Reshaping a minibinder for a bacterial STAS/SEC14 domain-containing protein

The target is a bacterial STAS/SEC14 domain-containing protein.

Target sequence: MTIHKLSFGEITILKPNLAEVIIGSHIEMDLQMVSEYHEFLLTHLDHPFNLLINKIHQYSYTFEAQQHLGTLPQINSMAVVAYNSVTENSTNSLIAIPRAMPWNIQLFKERKTALDWLESIAL

Starting binder sequence: MISKEMKKYLLENKELAEKVVTELQRKAMEMEENGEEGTEEWKEYFEDWKELLELYYKKYPPK

Folding the sequences together gives this model.
């Protein structure tokens, strides 16, 4: 289990095909940070991979970043853990954005349940 | 609390609407971090944010 610190947060490689993503408090993810994030995932994980997006901190995306986020075909499934109302609503808004490749994504209130769901999908 | 009429006015300018949505979200986030989730003031920011964002995507759907 290896923790990598990036400009926008931390990514922990839990397994060769599973990463946990924690974005930093008050970060506004822009297109450049999304690009850095995607490049990191592609170079550090076996493909395809799952993501545990653990929203411990409150952060946001620019409108442009919201449309490019998670567009990698190498992403198999995403579990999002949300701990408050703004995070939940913003996550639902991201899920509602029409995308060329639909996400296999689910929202959770607890990390354990999210991780169990991702491991049930195992690549 | 932003009236429905004011929200419609804001939406005539896409960039202005985006800035207002962003600021409402930021304020609601700050209030949640300060333990103020569920207060009347928080509800005003949160509900304005939700409604303006929904109207924004209706007028400017993502492509």
């Amino acid at each position: 289990m290896t923790i990598h610190k990036l400009s926008f947060g931390e990514i922990t490689i839990l397994k060769p095909n599973l990463a946990e993503v924690i974005i930093g408090s008050h970060i506004e993810m822009d297109l450049q940070m999304v690009s850095e994030y995607h490049e990191f995932l592609l170079t550090h994980l076996d493909h395809p991979f799952n993501l545990l997006i653990n929203k411990i901190h409150q952060y946001s995306y620019t409108f442009e970043a919201q449309q490019h986020l998670g567009t990698l075909p190498q992403i198999n499934s995403m579990a999002v853990v949300a701990y408050n109302s703004v995070t939940e609503n913003s996550t639902n808004s991201l899920i509602a954005i029409p995308r060329a490749m639909p996400w296999n994504i689910q929202l959770f209130k607890e990390r354990k349940t999210a991780l169990d769901w991702l491991e049930s999908i195992a690549l | 609390m932003i009236s429905k009429e004011m929200k419609k006015y804001l939406l005539e300018n896409k960039e202005l609407a985006e800035k207002v949505v962003t600021e409402l979200q930021r304020k609601a986030m700050e209030m949640e971090e300060n333990g103020e989730e569920g207060t009347e003031e928080w509800k005003e920011y949160f509900e304005d944010w939700k409604e303006l964002l929904e109207l924004y995507y209706k007028k400017y759907p993502p492509k």

Every structure here is a prediction, and every verdict on binding is computed from those structures rather than measured.

Q: The starting design is the first reference. Its loop residue E37 hydrogen-bonds to target S85, Y57 in helix 3 lies against target F63 and hydrogen-bonds to Q66, and P62 in the tail rests on target Q67, I97 and P98. What does E37→M + Y57→A + P62→L do?

A: The variant is a far poorer predicted binder, and the model cannot place it reliably on the target. Disturbing three contact points at once probably removes too much support, though the blame cannot be divided among them. The reference stays.

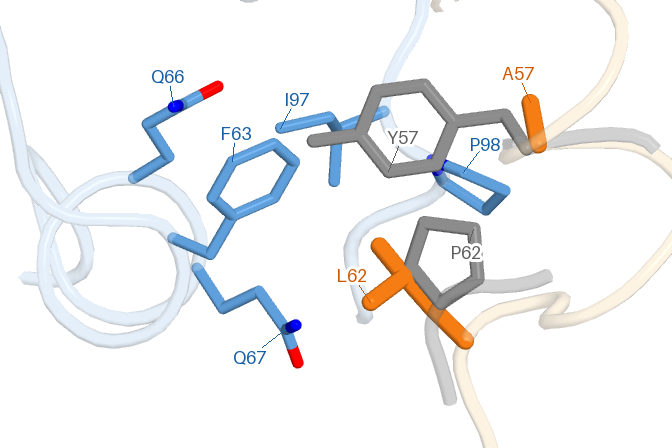
P62→L and Y57→A laid onto the reference pose near target F63, Q66, Q67, I97 and P98, with old side chains gray, new ones orange and target residues blue. Dashes in these pictures mark polar contacts in a single prediction; a bond that most other predictions lack is treated as absent in the text.

Q: What about Y57→W alone, replacing the helix 3 tyrosine that meets target F63 and Q66 with a larger aromatic side chain?

A: By the model, this design is far more likely to bind. W57 lies against target F63, Q66, Q67 and I97 and still hydrogen-bonds to Q66. The broader indole ring seems to cover more of this partly hydrophobic patch while retaining a hydrogen-bond donor. The variant becomes the reference.

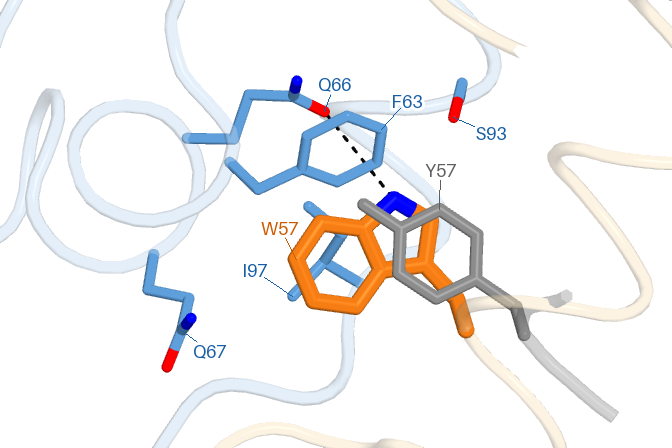
Y57→W among target F63, Q66, Q67, S93 and I97.

Q: Binder E33, in helix 2, leans on target H26 and hydrogen-bonds to it. How does E33→N fare?

A: It gives a much poorer predicted binder, so E33 stays. N33 hydrogen-bonds to target Q58 and leaves the histidine behind. Asparagine is shorter than glutamate and uncharged, so it probably lacks the reach or charge that suits target H26, and the new bond does not appear to compensate.

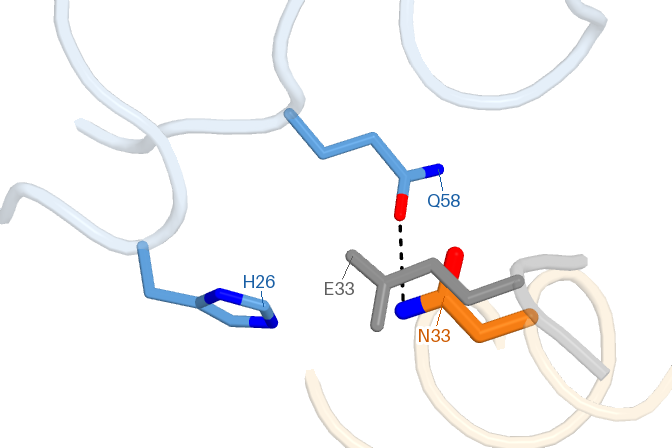
E33→N beside target H26 and Q58.

Q: In helix 3, binder F46 covers target S85, V86 and N89. What follows from F46→I, which keeps the position hydrophobic?

A: Binding becomes less likely, by the model, and the substitution is dropped. I46 only grazes target V86 and N89. Isoleucine branches close to the backbone, and its shape may keep it from reaching a surface that the phenyl ring spans easily.

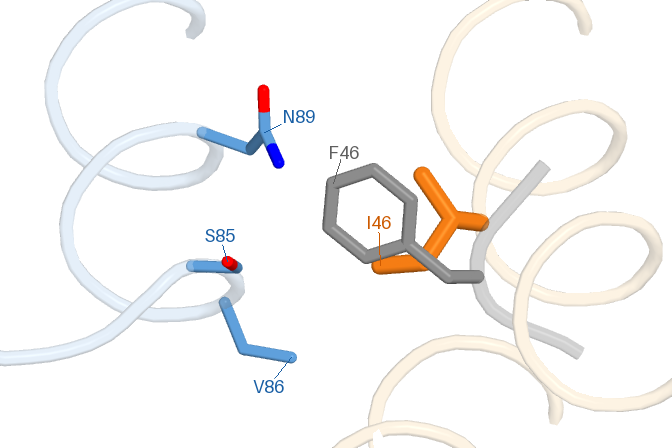
F46→I facing target S85, V86 and N89.

Q: The next step is F46→Q + P62→L. It replaces the same ring over target S85, V86 and N89, along with the tail proline, which in this reference touches target Q67 and I97. What happens?

A: The result is a far poorer predicted binder with no dependable placement, and neither substitution is kept. Glutamine gives up aromatic surface, while leucine frees a backbone that proline holds stiff. Either could be responsible, and this step does not separate them.

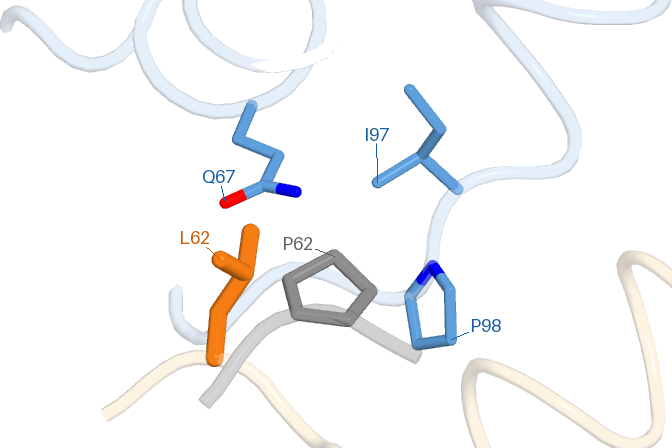
P62→L near target Q67, I97 and P98.

Q: Binder M29 in helix 2 sits against target Q58, Y59 and V86, and L53 in helix 3 against target F63 and S93. What comes of making both polar with M29→Q + L53→N?

A: The pair makes a better predicted binder and is carried forward. Q29 still touches target Q58 and V86 and hydrogen-bonds to the backbone of Y59. N53 gives up contact with target F63 but hydrogen-bonds to S93. Both sites offer polar partners, which plausibly suits an amide, although neither substitution can be credited alone.

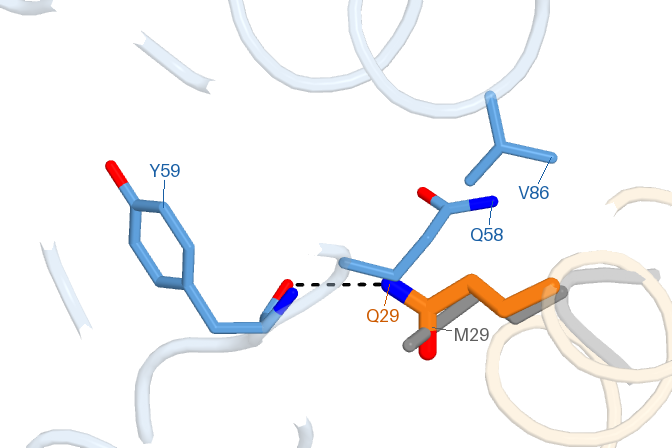
M29→Q with target Q58, Y59 and V86.

Q: Binder V21, in helix 2, touches target F63. Does the extra carbon of V21→I matter?

A: The variant is about as likely to bind as the reference, by the model. I21 meets the same target ring and finds no new partner, which suggests there is room for the added bulk but little reward for it. V21 is retained.

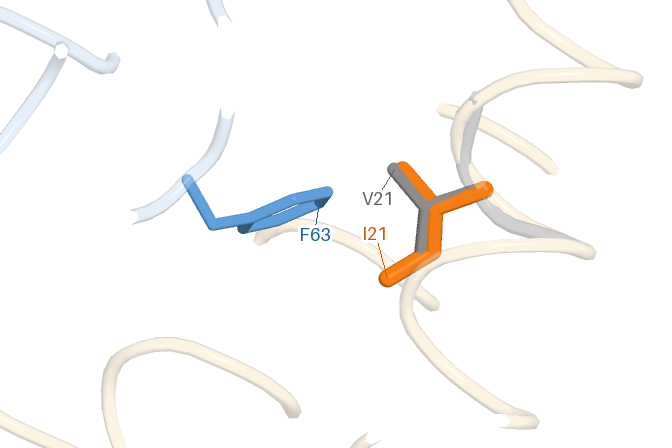
V21→I next to target F63.

Q: Binder A28 in helix 2 just brushes target V86, while E37 in the following loop hydrogen-bonds to both the side chain and the backbone of target S85. How does A28→N + E37→L compare?

A: It is far less likely to bind, by the model, which finds no convincing arrangement for the complex. A leucine side chain cannot make the bonds to target S85, and asparagine may fit badly beside the nonpolar V86. Either explanation is tentative, and both substitutions are discarded.

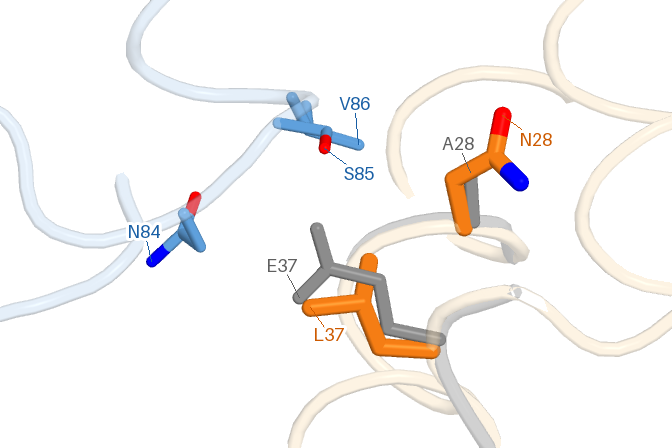
E37→L and A28→N laid onto the reference pose by target N84, S85 and V86.

Q: In helix 2, binder E18 touches target F63, and Q25 lightly contacts target Y59, S60, V86 and S90. In helix 3, W42 rests on target S85. What is the effect of E18→R + Q25→R + W42→Y?

A: A much poorer predicted binder results, with no trustworthy pose to inspect. Position 25 already has several target residues close by, so a long, charged arginine might crowd them. The charge reversal at 18 or the smaller ring at 42 could also contribute. The reference is unchanged.

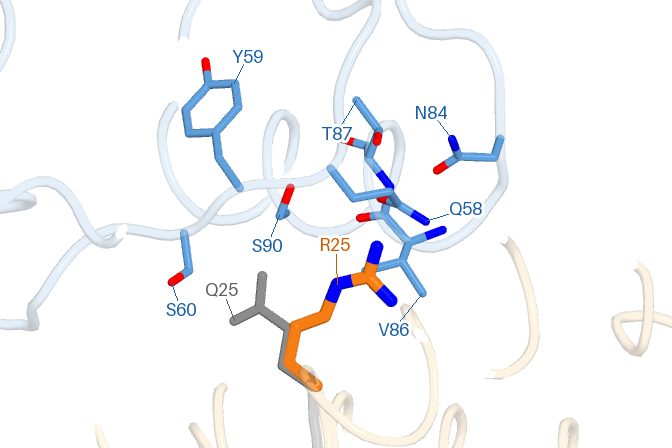
Q25→R laid onto the reference pose, with target residues including Y59, S60, V86 and S90.

Q: Consider E18→V + E33→L + P62→K. In helix 2, binder E18 meets target F63, and E33 hydrogen-bonds to target H26 while also touching Q58. The tail's P62 lies on target Q67 and I97. Where does this step lead?

A: By the model, binding is far less likely, and the binder's position becomes uncertain. Losing the bond to target H26 is a plausible cause, in keeping with E33→N, but the other two substitutions may share the blame. None is adopted.

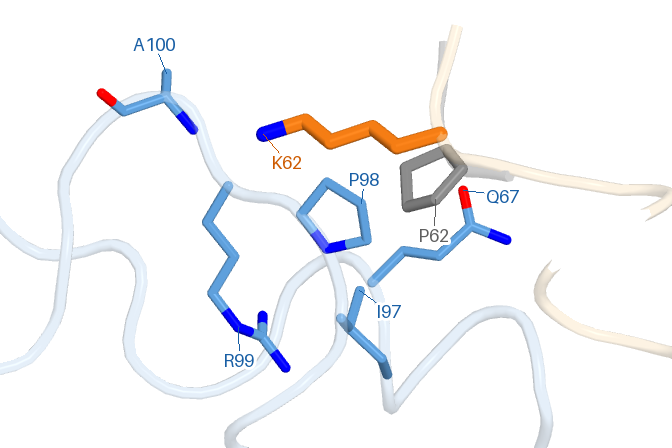
P62→K laid onto the reference pose near target Q67, I97, P98, R99 and A100.

Q: E18→K + P62→Q leaves binder E33 in place, changing only the helix 2 contact with target F63 and the tail contact with target Q67 and I97. How does it do?

A: This too is a far poorer predicted binder, lacking a reliable pose, and it is set aside. Every variant so far that replaces P62 has fared badly, hinting that its rigid ring helps seat the tail. Each carries other substitutions, however, and here reversing the charge at 18 could matter as much.

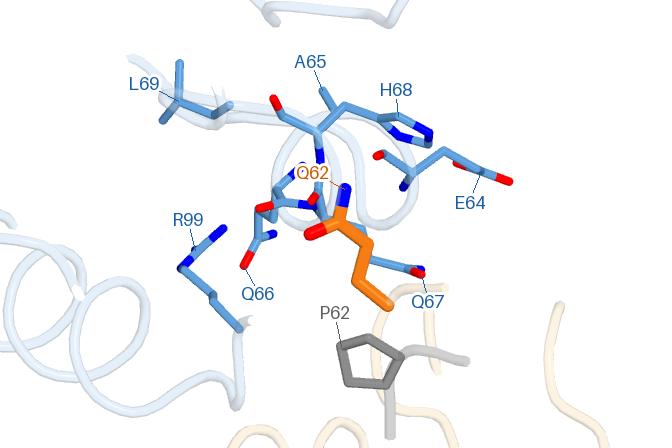
P62→Q laid onto the reference pose, with target residues including Q66, Q67, H68 and R99.

Q: Binder E32 in helix 2 lies against target N84 and V86, hydrogen-bonding to Q58 and to the V86 backbone. N53 in helix 3 hydrogen-bonds to target S93. What does E32→A + N53→D bring?

A: The design is less likely to bind, by the model, and is not kept. D53 preserves the bond to target S93, but A32 makes only faint contact with target V86, which binder W42 now touches as well. The lost glutamate bonds are the most visible explanation, though the new charge at 53 may also carry a cost.

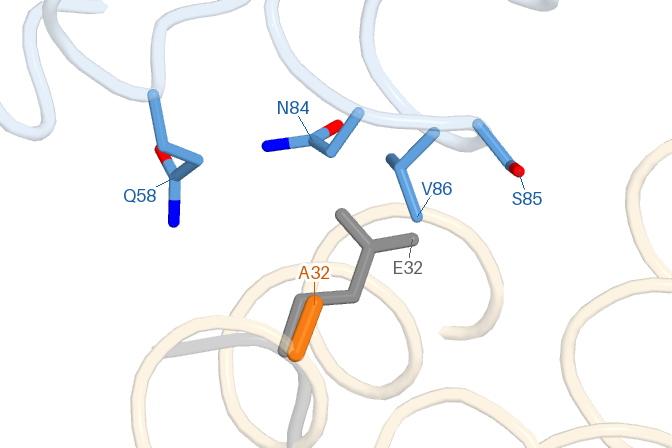
E32→A beside target Q58, N84, S85 and V86.

Q: Binder R26 in helix 2 has no lasting contact with the target, W42 in helix 3 rests on target S85, and the terminal K63 skims target Q67. What about R26→H + W42→F + K63→Q?

A: Together they give a better predicted binder, which becomes the reference. Binder H26 hydrogen-bonds to target S60, F42 settles against target V86, and Q63 still only skims target Q67. Elsewhere, binder Q29 and E32 gain hydrogen bonds to target Q58 and N84 respectively, while E32 and E37 lose their bonds to the target backbone. The benefit may come from this overall readjustment, and no single substitution can claim it.

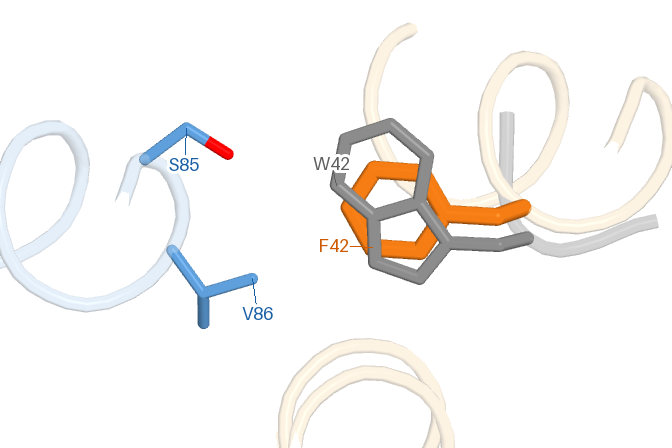
W42→F with target S85 and V86.

Q: Binder K8 in helix 1 makes no consistent target contact, whereas W49 in helix 3 lies across target V86, N89 and S90. How does K8→E + W49→F turn out?

A: It is a poorer predicted binder, so the reference holds. E8 likewise finds no steady partner, and F49 only brushes target S90 and S93. Binder Q29 also loses its bond to target Q58 and its contact with V86. The smaller ring is the likelier cause, since it sits in the interface.

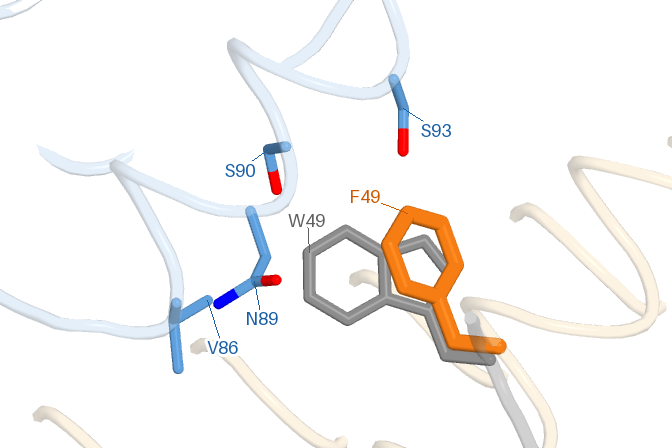
W49→F facing target V86, N89, S90 and S93.

Q: F46→L + W49→F shrinks two neighbors on helix 3. Both original rings touch target V86 and N89, with F46 also reaching target S85 and W49 target S90. What is the outcome?

A: The model finds binding about as likely as before, and the reference is kept. L46 rests on target N89 and F49 on target S90. Meanwhile binder Q29 loses its bond to target Q58 and its contact with V86, and binder E32 loses its bond to target N84. These contacts do not explain the even result, though the two smaller side chains may accommodate each other.

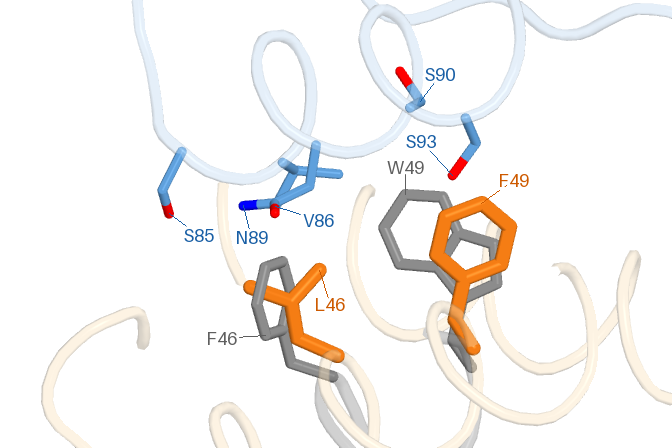
F46→L and W49→F over target S85, V86, N89, S90 and S93.

Q: Binder K50, in helix 3, lies alongside target N89. What does the nonpolar substitution K50→I do?

A: It makes binding far less likely, by the model, and K50 stays. I50 has only glancing contact with target N89, S90 and S93, and the whole binder shifts. Binder H26 trades target S60 for E28, Q29 leaves target Q58 and bonds to the backbone of target H26, and Q25 bonds to the backbone of target Y61. The long, flexible lysine may help maintain the original alignment along this polar surface. New hydrogen bonds in a shifted pose need not signal progress.

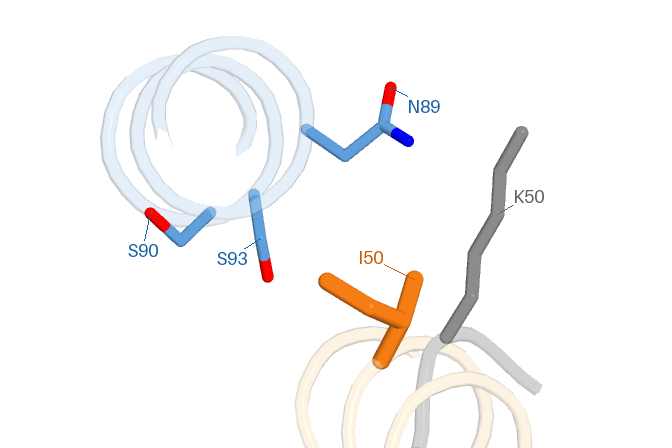
K50→I near target N89, S90 and S93.

Q: What does W49→F do by itself, replacing the helix 3 tryptophan that spans target V86, N89 and S90?

A: The variant is a poorer predicted binder, and W49 remains. F49 scarcely reaches target S90 and S93, and binder Q29 again loses contact with target V86. This substitution could therefore account for the decline seen with K8→E. The larger ring seems to fill the site better when F46 is its neighbor, whereas pairing F49 with L46 offsets the penalty.

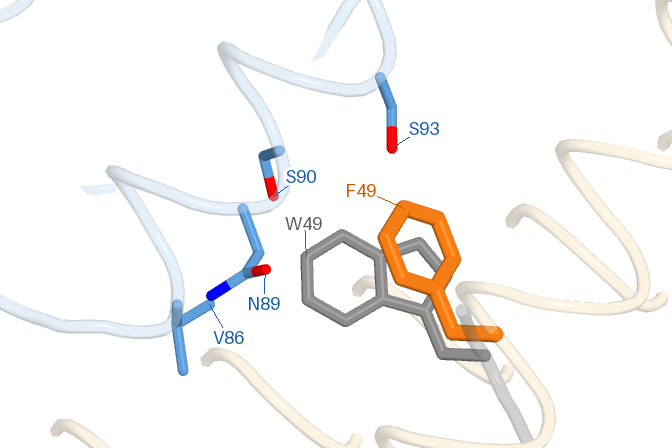
W49→F alone, with target V86, N89, S90 and S93.

The best design overall carries R26→H + M29→Q + W42→F + L53→N + Y57→W + K63→Q and is a far better predicted binder than the starting design, with a confidently modelled interface.

Final binder sequence: MISKEMKKYLLENKELAEKVVTELQHKAQEMEENGEEGTEEFKEYFEDWKELNELYWKKYPPQ

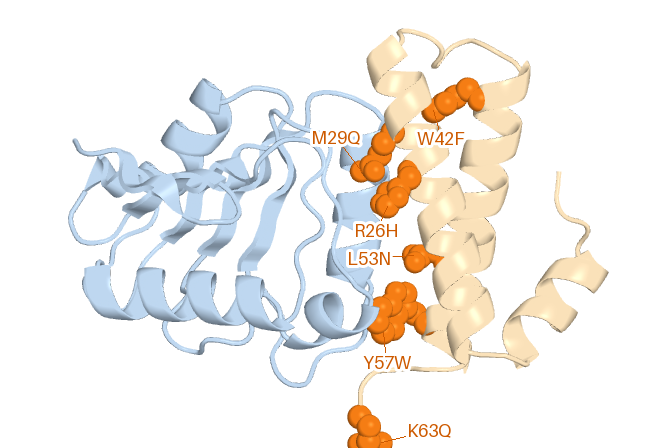
The final complex, with the target pale blue, the binder pale orange and side chains that differ from the start shown as orange spheres.

For this target, the predictions favor aromatic side chains on binder helix 3 and hydrogen-bonding ones on helix 2. The clearest gain is tryptophan at 57, covering target F63, Q66, Q67 and I97. Binder E18, V21 and Y56 also surround target F63, and isoleucine serves about equally at 21. Along the target helix that holds V86, N89 and S90, the model favors binder F46, W49 and K50, with L46 plus F49 a comparable pairing.

Among the polar contacts, the predictions favor glutamate at binder 33 to reach target H26. With support only from combined substitutions, they also favor Q29 and E32 around target Q58, histidine at 26 by target S60, E37 at target S85 and N53 at target S93. The same caution applies to two nonpolar contacts, F42 on target V86 and P62 on target Q67 and I97.

The substitutions to avoid, by the model, are E33→N, K50→I, F46→I and W49→F on its own. Combinations that replace binder E18, E37 or P62 all fare very badly in the predictions, so those residues are safest left in place, even though their individual contributions remain unresolved.